# Tuning a minibinder against an MPN domain-containing protein

The target is an MPN domain-containing protein from Sphingomonadales, possibly just one domain of the full protein. Its binding site spans helices, strands and nearby loops, mixing hydrophobic patches with charged side chains.

Target sequence: MLISSKDKMLDRICLSKATDVIEYLIVAMARLPVEEVRVLFLDSRNRLISDEVVSRGTISEAPIYPREILKRALALDATALILAHNHPSGDPNPSEGDIDATRRLLKAGKELGLTVHDHIIVGSEGWISLRDRVAFQ

Starting binder, 63 residues: SELKKLEAAKAILDIMYENAKAKYEALGGSATEEQREYFEFQKGYYEEDSARLERLIEEAKAQ

Folding the sequences together gives this model.
């Protein structure tokens, strides 16, 4: 069996701490001029297996589609994910739609054995973790 | 440092894109139109993100 150098590098990418995740997301998306929804798909050891943009709006909104996210998770054999999006305004506070979509993803993920670790909202003024704000359904 | 954070983010972005590209190419002629379009969106997003991070990295080196 041949093991490529790319496979060795992938084994070295591990988002093992919340601060590593937050720093990556801030650099990747906090200053984007449009809303973007990004999903970090993880394996059972929380290694990053895919980083995908699942929605990108123009200036005002990028919708979150739980069914499409779950389809990708299953296709990737992911066991966990982190949901992220940015607010171009700079203000990371969630909308009611953000909270509702997070609840729907959590509920559907639980039924499929998929762990949703968090939903991180980033902006130039700061960031917010929805994990502390979203009750179990 | 800001430069280290930018370089780390660029490295992650590049590796994830190369992984996605390799998975897509492994489909070969069996790729569906939906899979092709999804990959083309991811490629476009990657190209924009990569160019932005490269610019920010060069700006950080110049400071």
């Amino acid at each position: 069996m041949l093991i490529s150098s790319k496979d060795k590098m992938l084994d070295r990418i591990c988002l093992s701490k919340a601060t590593d995740v937050i720093e990556y997301l801030i650099v990747a998306m906090a200053r984007l001029p449009v809303e973007e929804v990004r999903v970090l798909f993880l394996d059972s050891r929380n290694r990053l297996i895919s980083d995908e943009v699942v929605s990108r709006g123009t200036i005002s909104e990028a919708p979150i589609y739980p069914r499409e996210i779950l389809k990708r998770a299953l296709a990737l054999d992911a066991t966990a994910l982190i949901l992220a999006h940015n607010h171009p305004s700079g203000d990371p506070n969630p909308s009611e739609g953000d909270i509702d979509a997070t609840r729907r993803l959590l509920k559907a993920g639980k039924e499929l054995g998929l762990t949703v670790h968090d939903h991180i909202i980033v902006g130039s003024e700061g960031w917010i973790s929805l994990r502390d704000r979203v009750a179990f359904q | 440092s800001e430069l280290k954070k930018l370089e780390a983010a660029k490295a992650i972005l590049d590796i994830m894109y190369e992984n996605a590209k390799a998975k897509y190419e492994a489909l070969g002629g069996s790729a569906t139109e939906e899979q092709r379009e999804y990959f083309e969106f991811q490629k476009g997003y990657y190209e924009e993100d990569s160019a932005r991070l490269e610019r920010l990295i060069e700006e950080a080196k110049a400071q």

The binder's first helix lies against target Y24 and V27, while its second runs past target E52, V53 and R56. All structures and outcomes here are computed predictions, not laboratory measurements. Each mutant is made from, and compared with, the best design so far, called the incumbent. Swaps always refer to the binder.

## 1. I15H + K23R + D49L

Binder I15 rests on target M9, L10 and I13, binder K23 grazes target I49 and L76, and binder D49 forms salt bridges with target R38 and R56. The mutant is computed to be strongly unfavorable, with no reliable pose. Losing the aspartate's charge pairing is a plausible cause, though the swaps aren't separated.

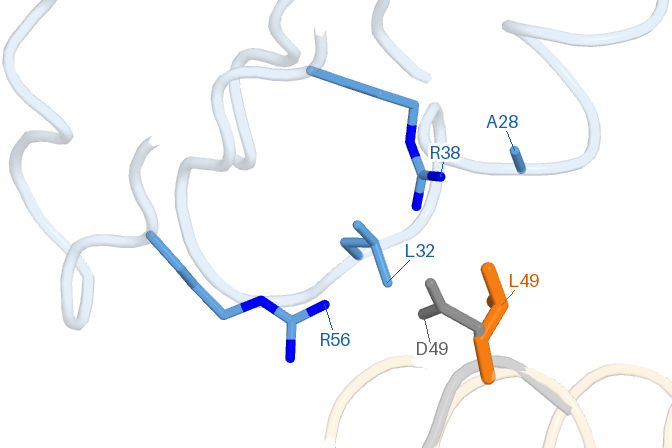
D49L overlaid on the incumbent's pose, with the old side chain gray, the new one orange, and target A28, L32, R38 and R56 blue. Throughout, dashed lines are the polar contacts of just the one model drawn; only those that persist from model to model count as bonds in the text.

## 2. E18W + Y38D + R52F

Binder E18 pairs with target K6. Binder Y38 hydrogen-bonds to target E52 and leans on target R72, while binder R52 bonds to the backbone of target V27 and A28. This set is computed to be highly unfavorable, and its placement is uncertain. Polar contacts are probably lost, and the new aspartate may repel target E52.

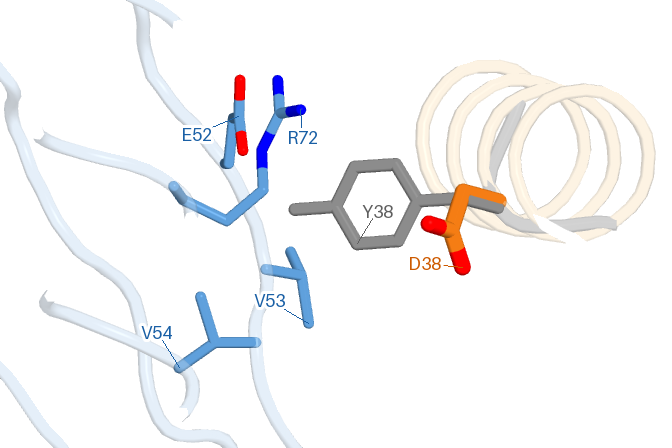
Y38D superimposed beside target E52, V53, V54 and R72.

## 3. L6R + A9L + I12E

On helix 1, binder L6 brushes target V27, binder A9 sits against target Y24 and V27, and binder I12 also meets that tyrosine. Replacing them is computed to be very unfavorable. No dependable pose emerges, perhaps because this hydrophobic patch accommodates charge and extra bulk poorly.

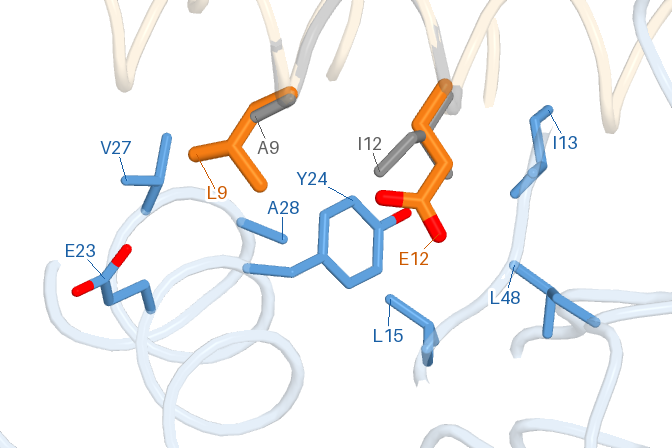
A9L + I12E overlaid near target I13, Y24, V27 and L48.

## 4. I15A + K23Q

Binder I15 covers target M9, L10 and I13, whereas binder K23 only skims target I49 and L76. The pair is computed to be strongly unfavorable and cannot be placed with confidence. The contacts don't reveal which swap is responsible.

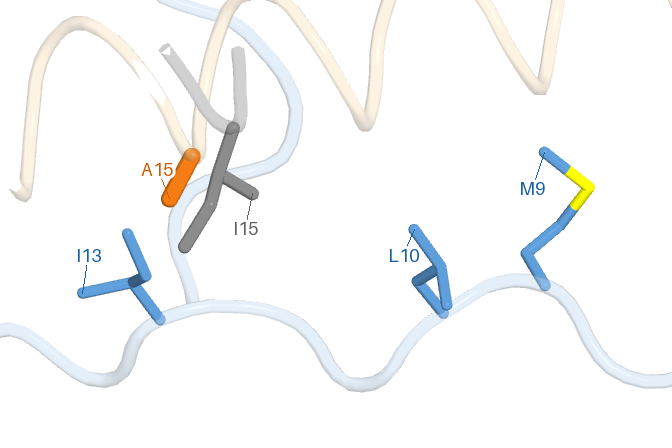
I15A with target M9, L10 and I13.

## 5. A9T + A22K + Q42S

Binder A9 nestles against target Y24 and V27, and binder A22 has no lasting contact. Binder Q42 lies on target E52 and hydrogen-bonds to the backbone of target V53. The result is computed to be sharply unfavorable, leaving the pose unresolved. Serine may be too short to reach that backbone, and branched threonine may crowd the alanine's spot.

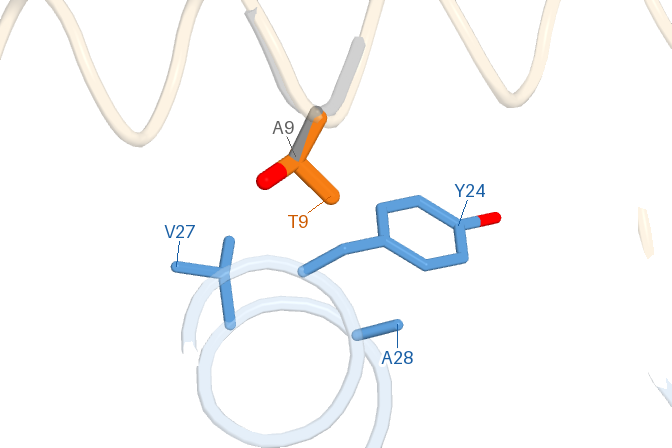
A9T superimposed next to target Y24, V27 and A28.

## 6. E18V + Q42E + Y45D

Binder E18 salt-bridges to target K6, binder Q42 contacts target E52 and V53, and binder Y45 lies across target V53 and R56. Together the swaps are computed to be highly unfavorable, with no trustworthy complex. Likely costs include the lost aromatic packing and an acid placed beside target E52.

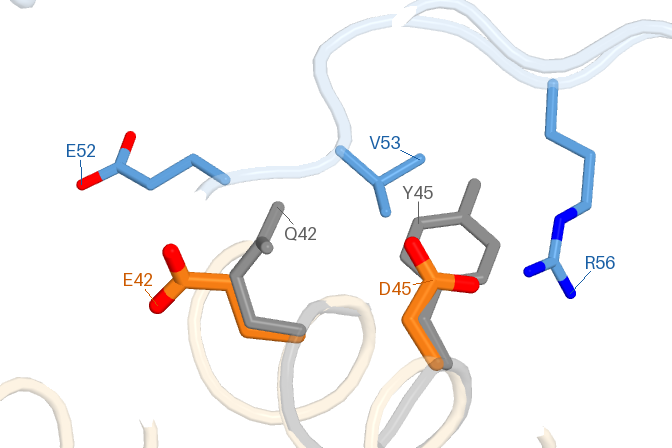
Q42E + Y45D overlaid by target E52, V53 and R56.

## 7. N19Q + K23R

Binder N19 just reaches target L10, and binder K23 makes glancing contact with target I49 and L76. This mutant is computed to be strongly favorable and becomes the incumbent, carrying both swaps forward.

Binder Q19 now hydrogen-bonds to the backbone of target L10. Binder R23 bonds to the target's I49 backbone and S50, and rests against target L76. Glutamine's extra reach and arginine's broad, donor-rich tip probably turn near misses into hydrogen bonds, though neither swap can be credited alone. K23R also appeared in mutant 1, which suggests its companions caused that loss.

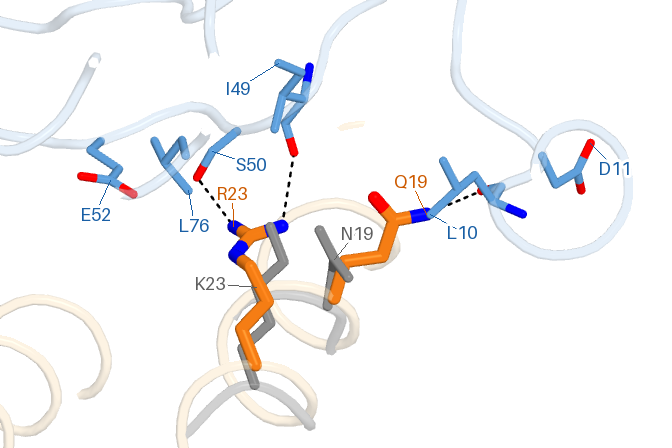
N19Q + K23R with target L10, I49, S50 and L76.

## 8. Q19M + E34F

Binder Q19 hydrogen-bonds to the target's L10 backbone, and binder E34 forms a salt bridge with target K71. Changing both is computed to be very unfavorable. The methionine settles against target I49, while the phenylalanine finds no stable partner. The new packing apparently can't repay the lost polar contacts.

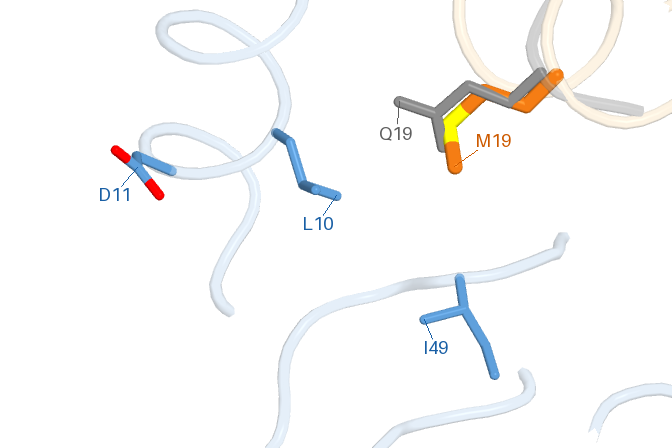
Q19M with target L10, D11 and I49.

## 9. Y38W + Q42I

Binder Y38 and Q42 both lie against target E52, hydrogen-bonding to that residue and to the target's V53 backbone, respectively. The mutant is computed to be heavily unfavorable and has no reliable placement. Isoleucine's side chain cannot hydrogen-bond, and tryptophan may not fit where tyrosine does.

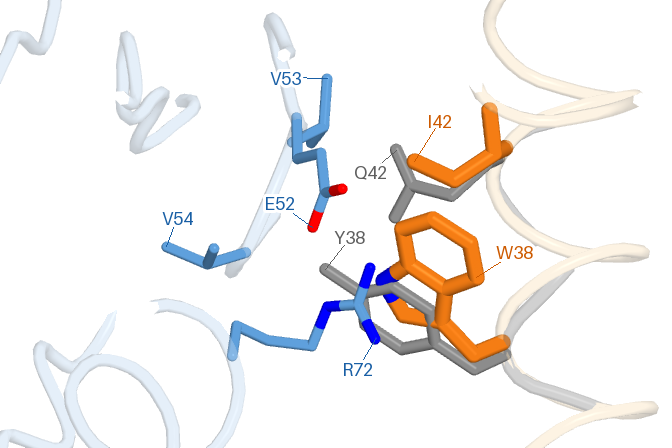
Y38W + Q42I superimposed near target E52, V53, V54 and R72.

## 10. Q42W + E48W + D49W

Binder Q42 bonds to the target's V53 backbone. Binder E48 and D49 pair with target R56, and the aspartate also with target R38. The tryptophans are computed to be strongly unfavorable, and no convincing pose forms. Bulky neutral rings probably crowd the site and deprive the arginines of their partners.

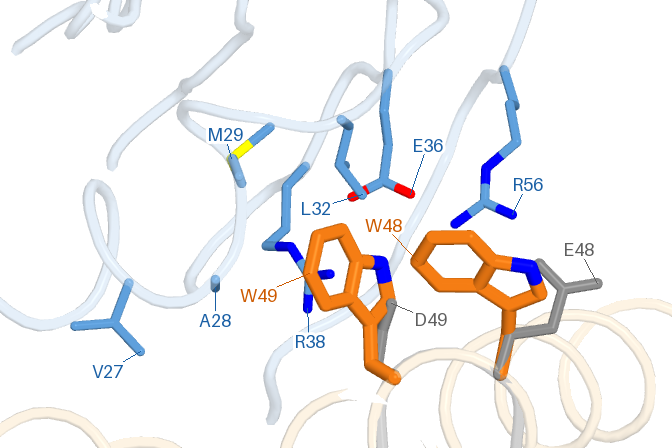
E48W + D49W overlaid among target L32, E36, R38 and R56.

## 11. A9L + L13H + Y38V

Binder A9 abuts target Y24 and V27, binder L13 lightly touches target Y24, R38 and D51, and binder Y38 engages target E52 and R72. This combination is computed to be very unfavorable, with an uncertain pose. Valine lacks tyrosine's ring and hydroxyl, and leucine may be too large at position 9, as suspected in mutant 3.

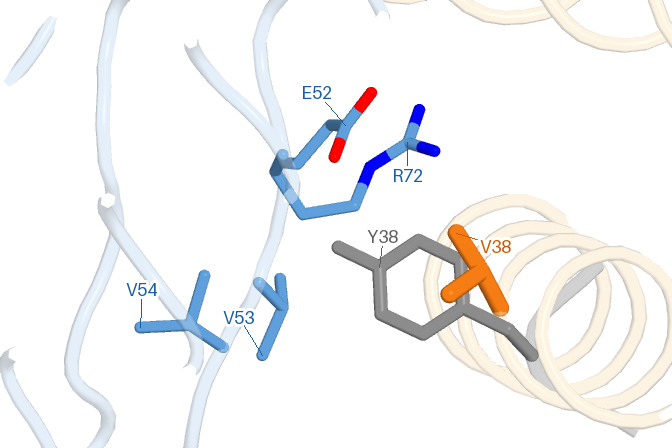
Y38V superimposed by target E52, V53, V54 and R72.

## 12. A9G + R52M + L56M

Binder A9 contacts target Y24 and V27. Binder R52 bonds to the backbone of target V27 and A28 and leans on target L32, while binder L56 has no persistent partner. The mutant is computed to be unfavorable, though less severely than the earlier losses.

The glycine hardly reaches the target, and binder M52 keeps the packing but loses the hydrogen bonds. Binder M56 and E59 now engage target R31, and binder L6 and L53 close onto target V27. The losses at positions 9 and 52 seem to outweigh these gains.

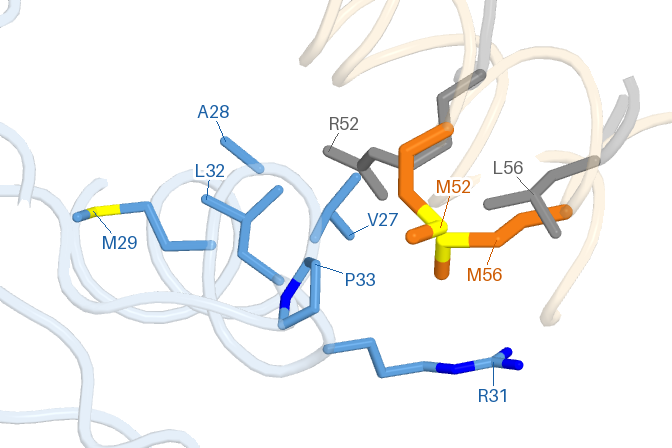
R52M + L56M with target V27, A28, R31 and L32.

## 13. L6Q + Y38F

Binder L6 grazes target V27, while binder Y38 packs against target E52 and R72 and hydrogen-bonds to the glutamate. These swaps are computed to be highly unfavorable, yielding no dependable pose. Phenylalanine keeps the ring, so the missing hydroxyl is a suspect, but a polar residue at position 6 could also hurt.

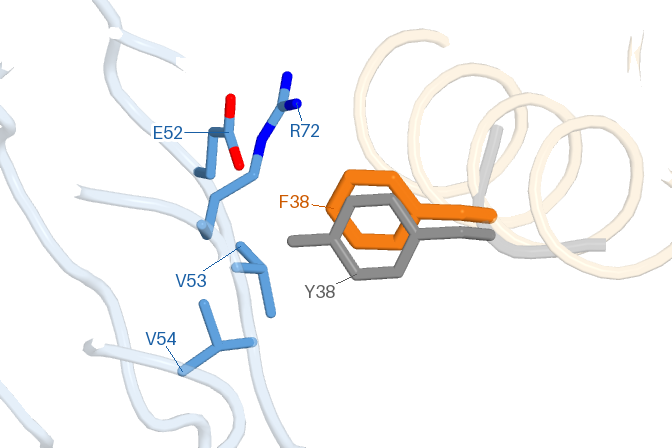
Y38F with target E52, V53, V54 and R72.

## 14. A8R + I15S + L56Y

Binder A8 and L56 make no consistent target contact, and binder I15 rests on target I13. The mutant is computed to be favorable, so it takes over as incumbent with all three swaps.

Binder R8 packs and forms a salt bridge with target D20, binder Y56 lies against target R31, and binder S15 only brushes target I13. As in mutant 12, binder L6 and L53 gain packing on target V27 and binder E59 pairs with target R31, but here binder A9 and R52 remain. The added contacts plausibly explain the gain, and the serine may simply be tolerated.

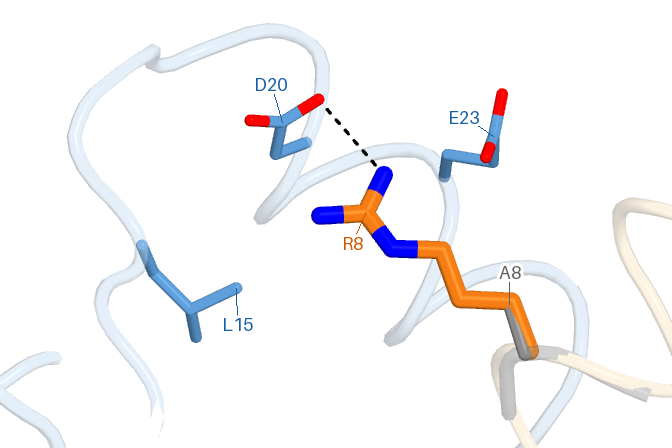
A8R with target L15, D20 and E23.

## 15. A11E + D49N + L53I

Binder A11 has no regular partner, and binder L53 touches target V27. Binder D49 bridges target R38 and R56, although it sits near the like-charged target E36. The change is computed to be strongly unfavorable.

The new glutamate stays unengaged and the isoleucine keeps the packing, but binder N49 only skims target A28 and R38. Lost salt bridges are the likeliest explanation, apparently outweighing any relief from repulsion.

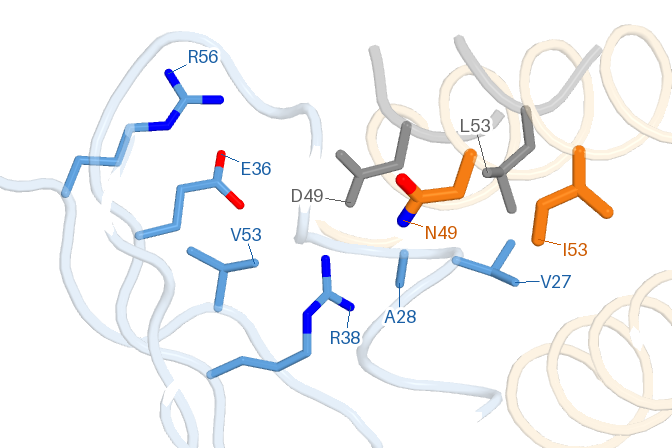
D49N + L53I with target V27, A28, E36, R38 and R56.

## 16. R23E + D49Q + R52E

Binder R23 hydrogen-bonds to target I49 and S50, and binder D49 pairs with target R38 and R56. Binder R52 bonds to the target's A28 backbone, close to the like-charged target R38. This trio is computed to be sharply unfavorable, with no credible pose. Glutamates cannot replace arginines as hydrogen-bond donors, which probably compounds the loss of charge at position 49.

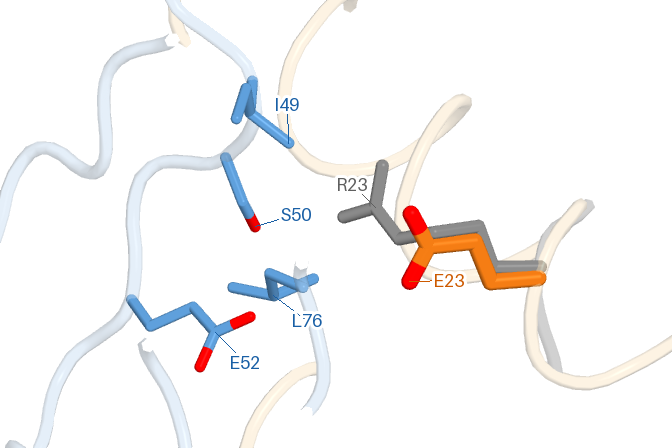
R23E overlaid near target I49, S50, E52 and L76.

## 17. D49N + Y56E

Binder D49 pairs with target R38 and R56, and binder Y56 rests on target R31. Swapping them is computed to be very unfavorable, and the binder's position becomes uncertain. This fits a need for an acid at position 49, though removing the tyrosine may contribute.

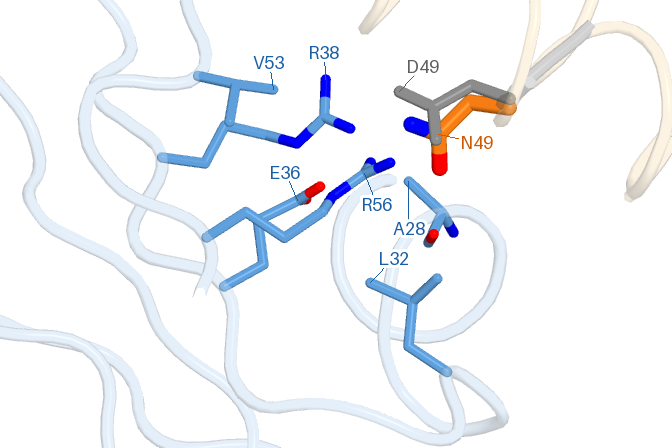
D49N superimposed among target A28, E36, R38 and R56.

## What this target wants

The best design is mutant 14, which carries A8R + I15S + N19Q + K23R + L56Y. Relative to the start it is computed to be strongly favorable, and its predicted interface is confident.

Final sequence: SELKKLERAKAILDSMYEQAKARYEALGGSATEEQREYFEFQKGYYEEDSARLERYIEEAKAQ

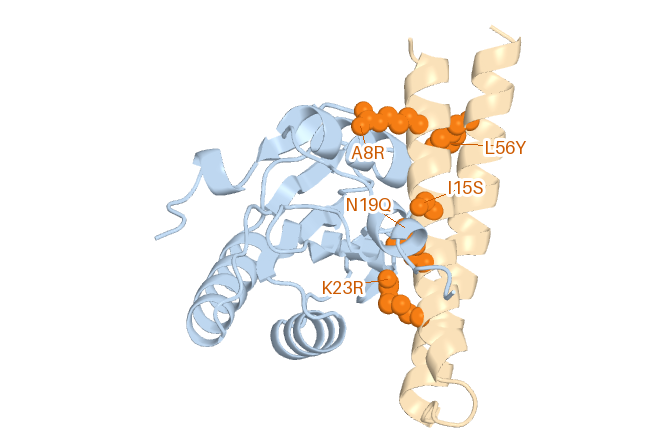
The final complex, with the target pale blue, the binder pale orange and side chains that differ from the start as orange spheres.

On binder helix 1, the predictions favor a small alanine at 9, flanked by hydrophobic L6 and I12, over the target's Y24 and V27 patch. They favor arginine at 8 for target D20, and at 23 for target I49 and S50. Glutamine at 19 is retained, although its hydrogen bond is not among the final contacts. Binder M16 packs near target L48 but was never varied.

On binder helix 2, they favor tyrosine at 38 and glutamine at 42 for hydrogen bonds to target E52 and V53, with tyrosine at 45 packing alongside. Acids at 34, 48, 49 and 59 meet the target's basic residues, with the best evidence for aspartate at 49. Arginine at 52 reaches the target backbone, while leucine at 53 and tyrosine at 56 cover target V27 and R31.

The predictions disfavor mutants that neutralize binder D49, replace binder Y38, Q42 or R52, or resize binder A9. Since every mutant combines swaps, these preferences are inferences. Overall, the predictions favor keeping the central polar contacts and adding new ones from positions that scarcely reach the target.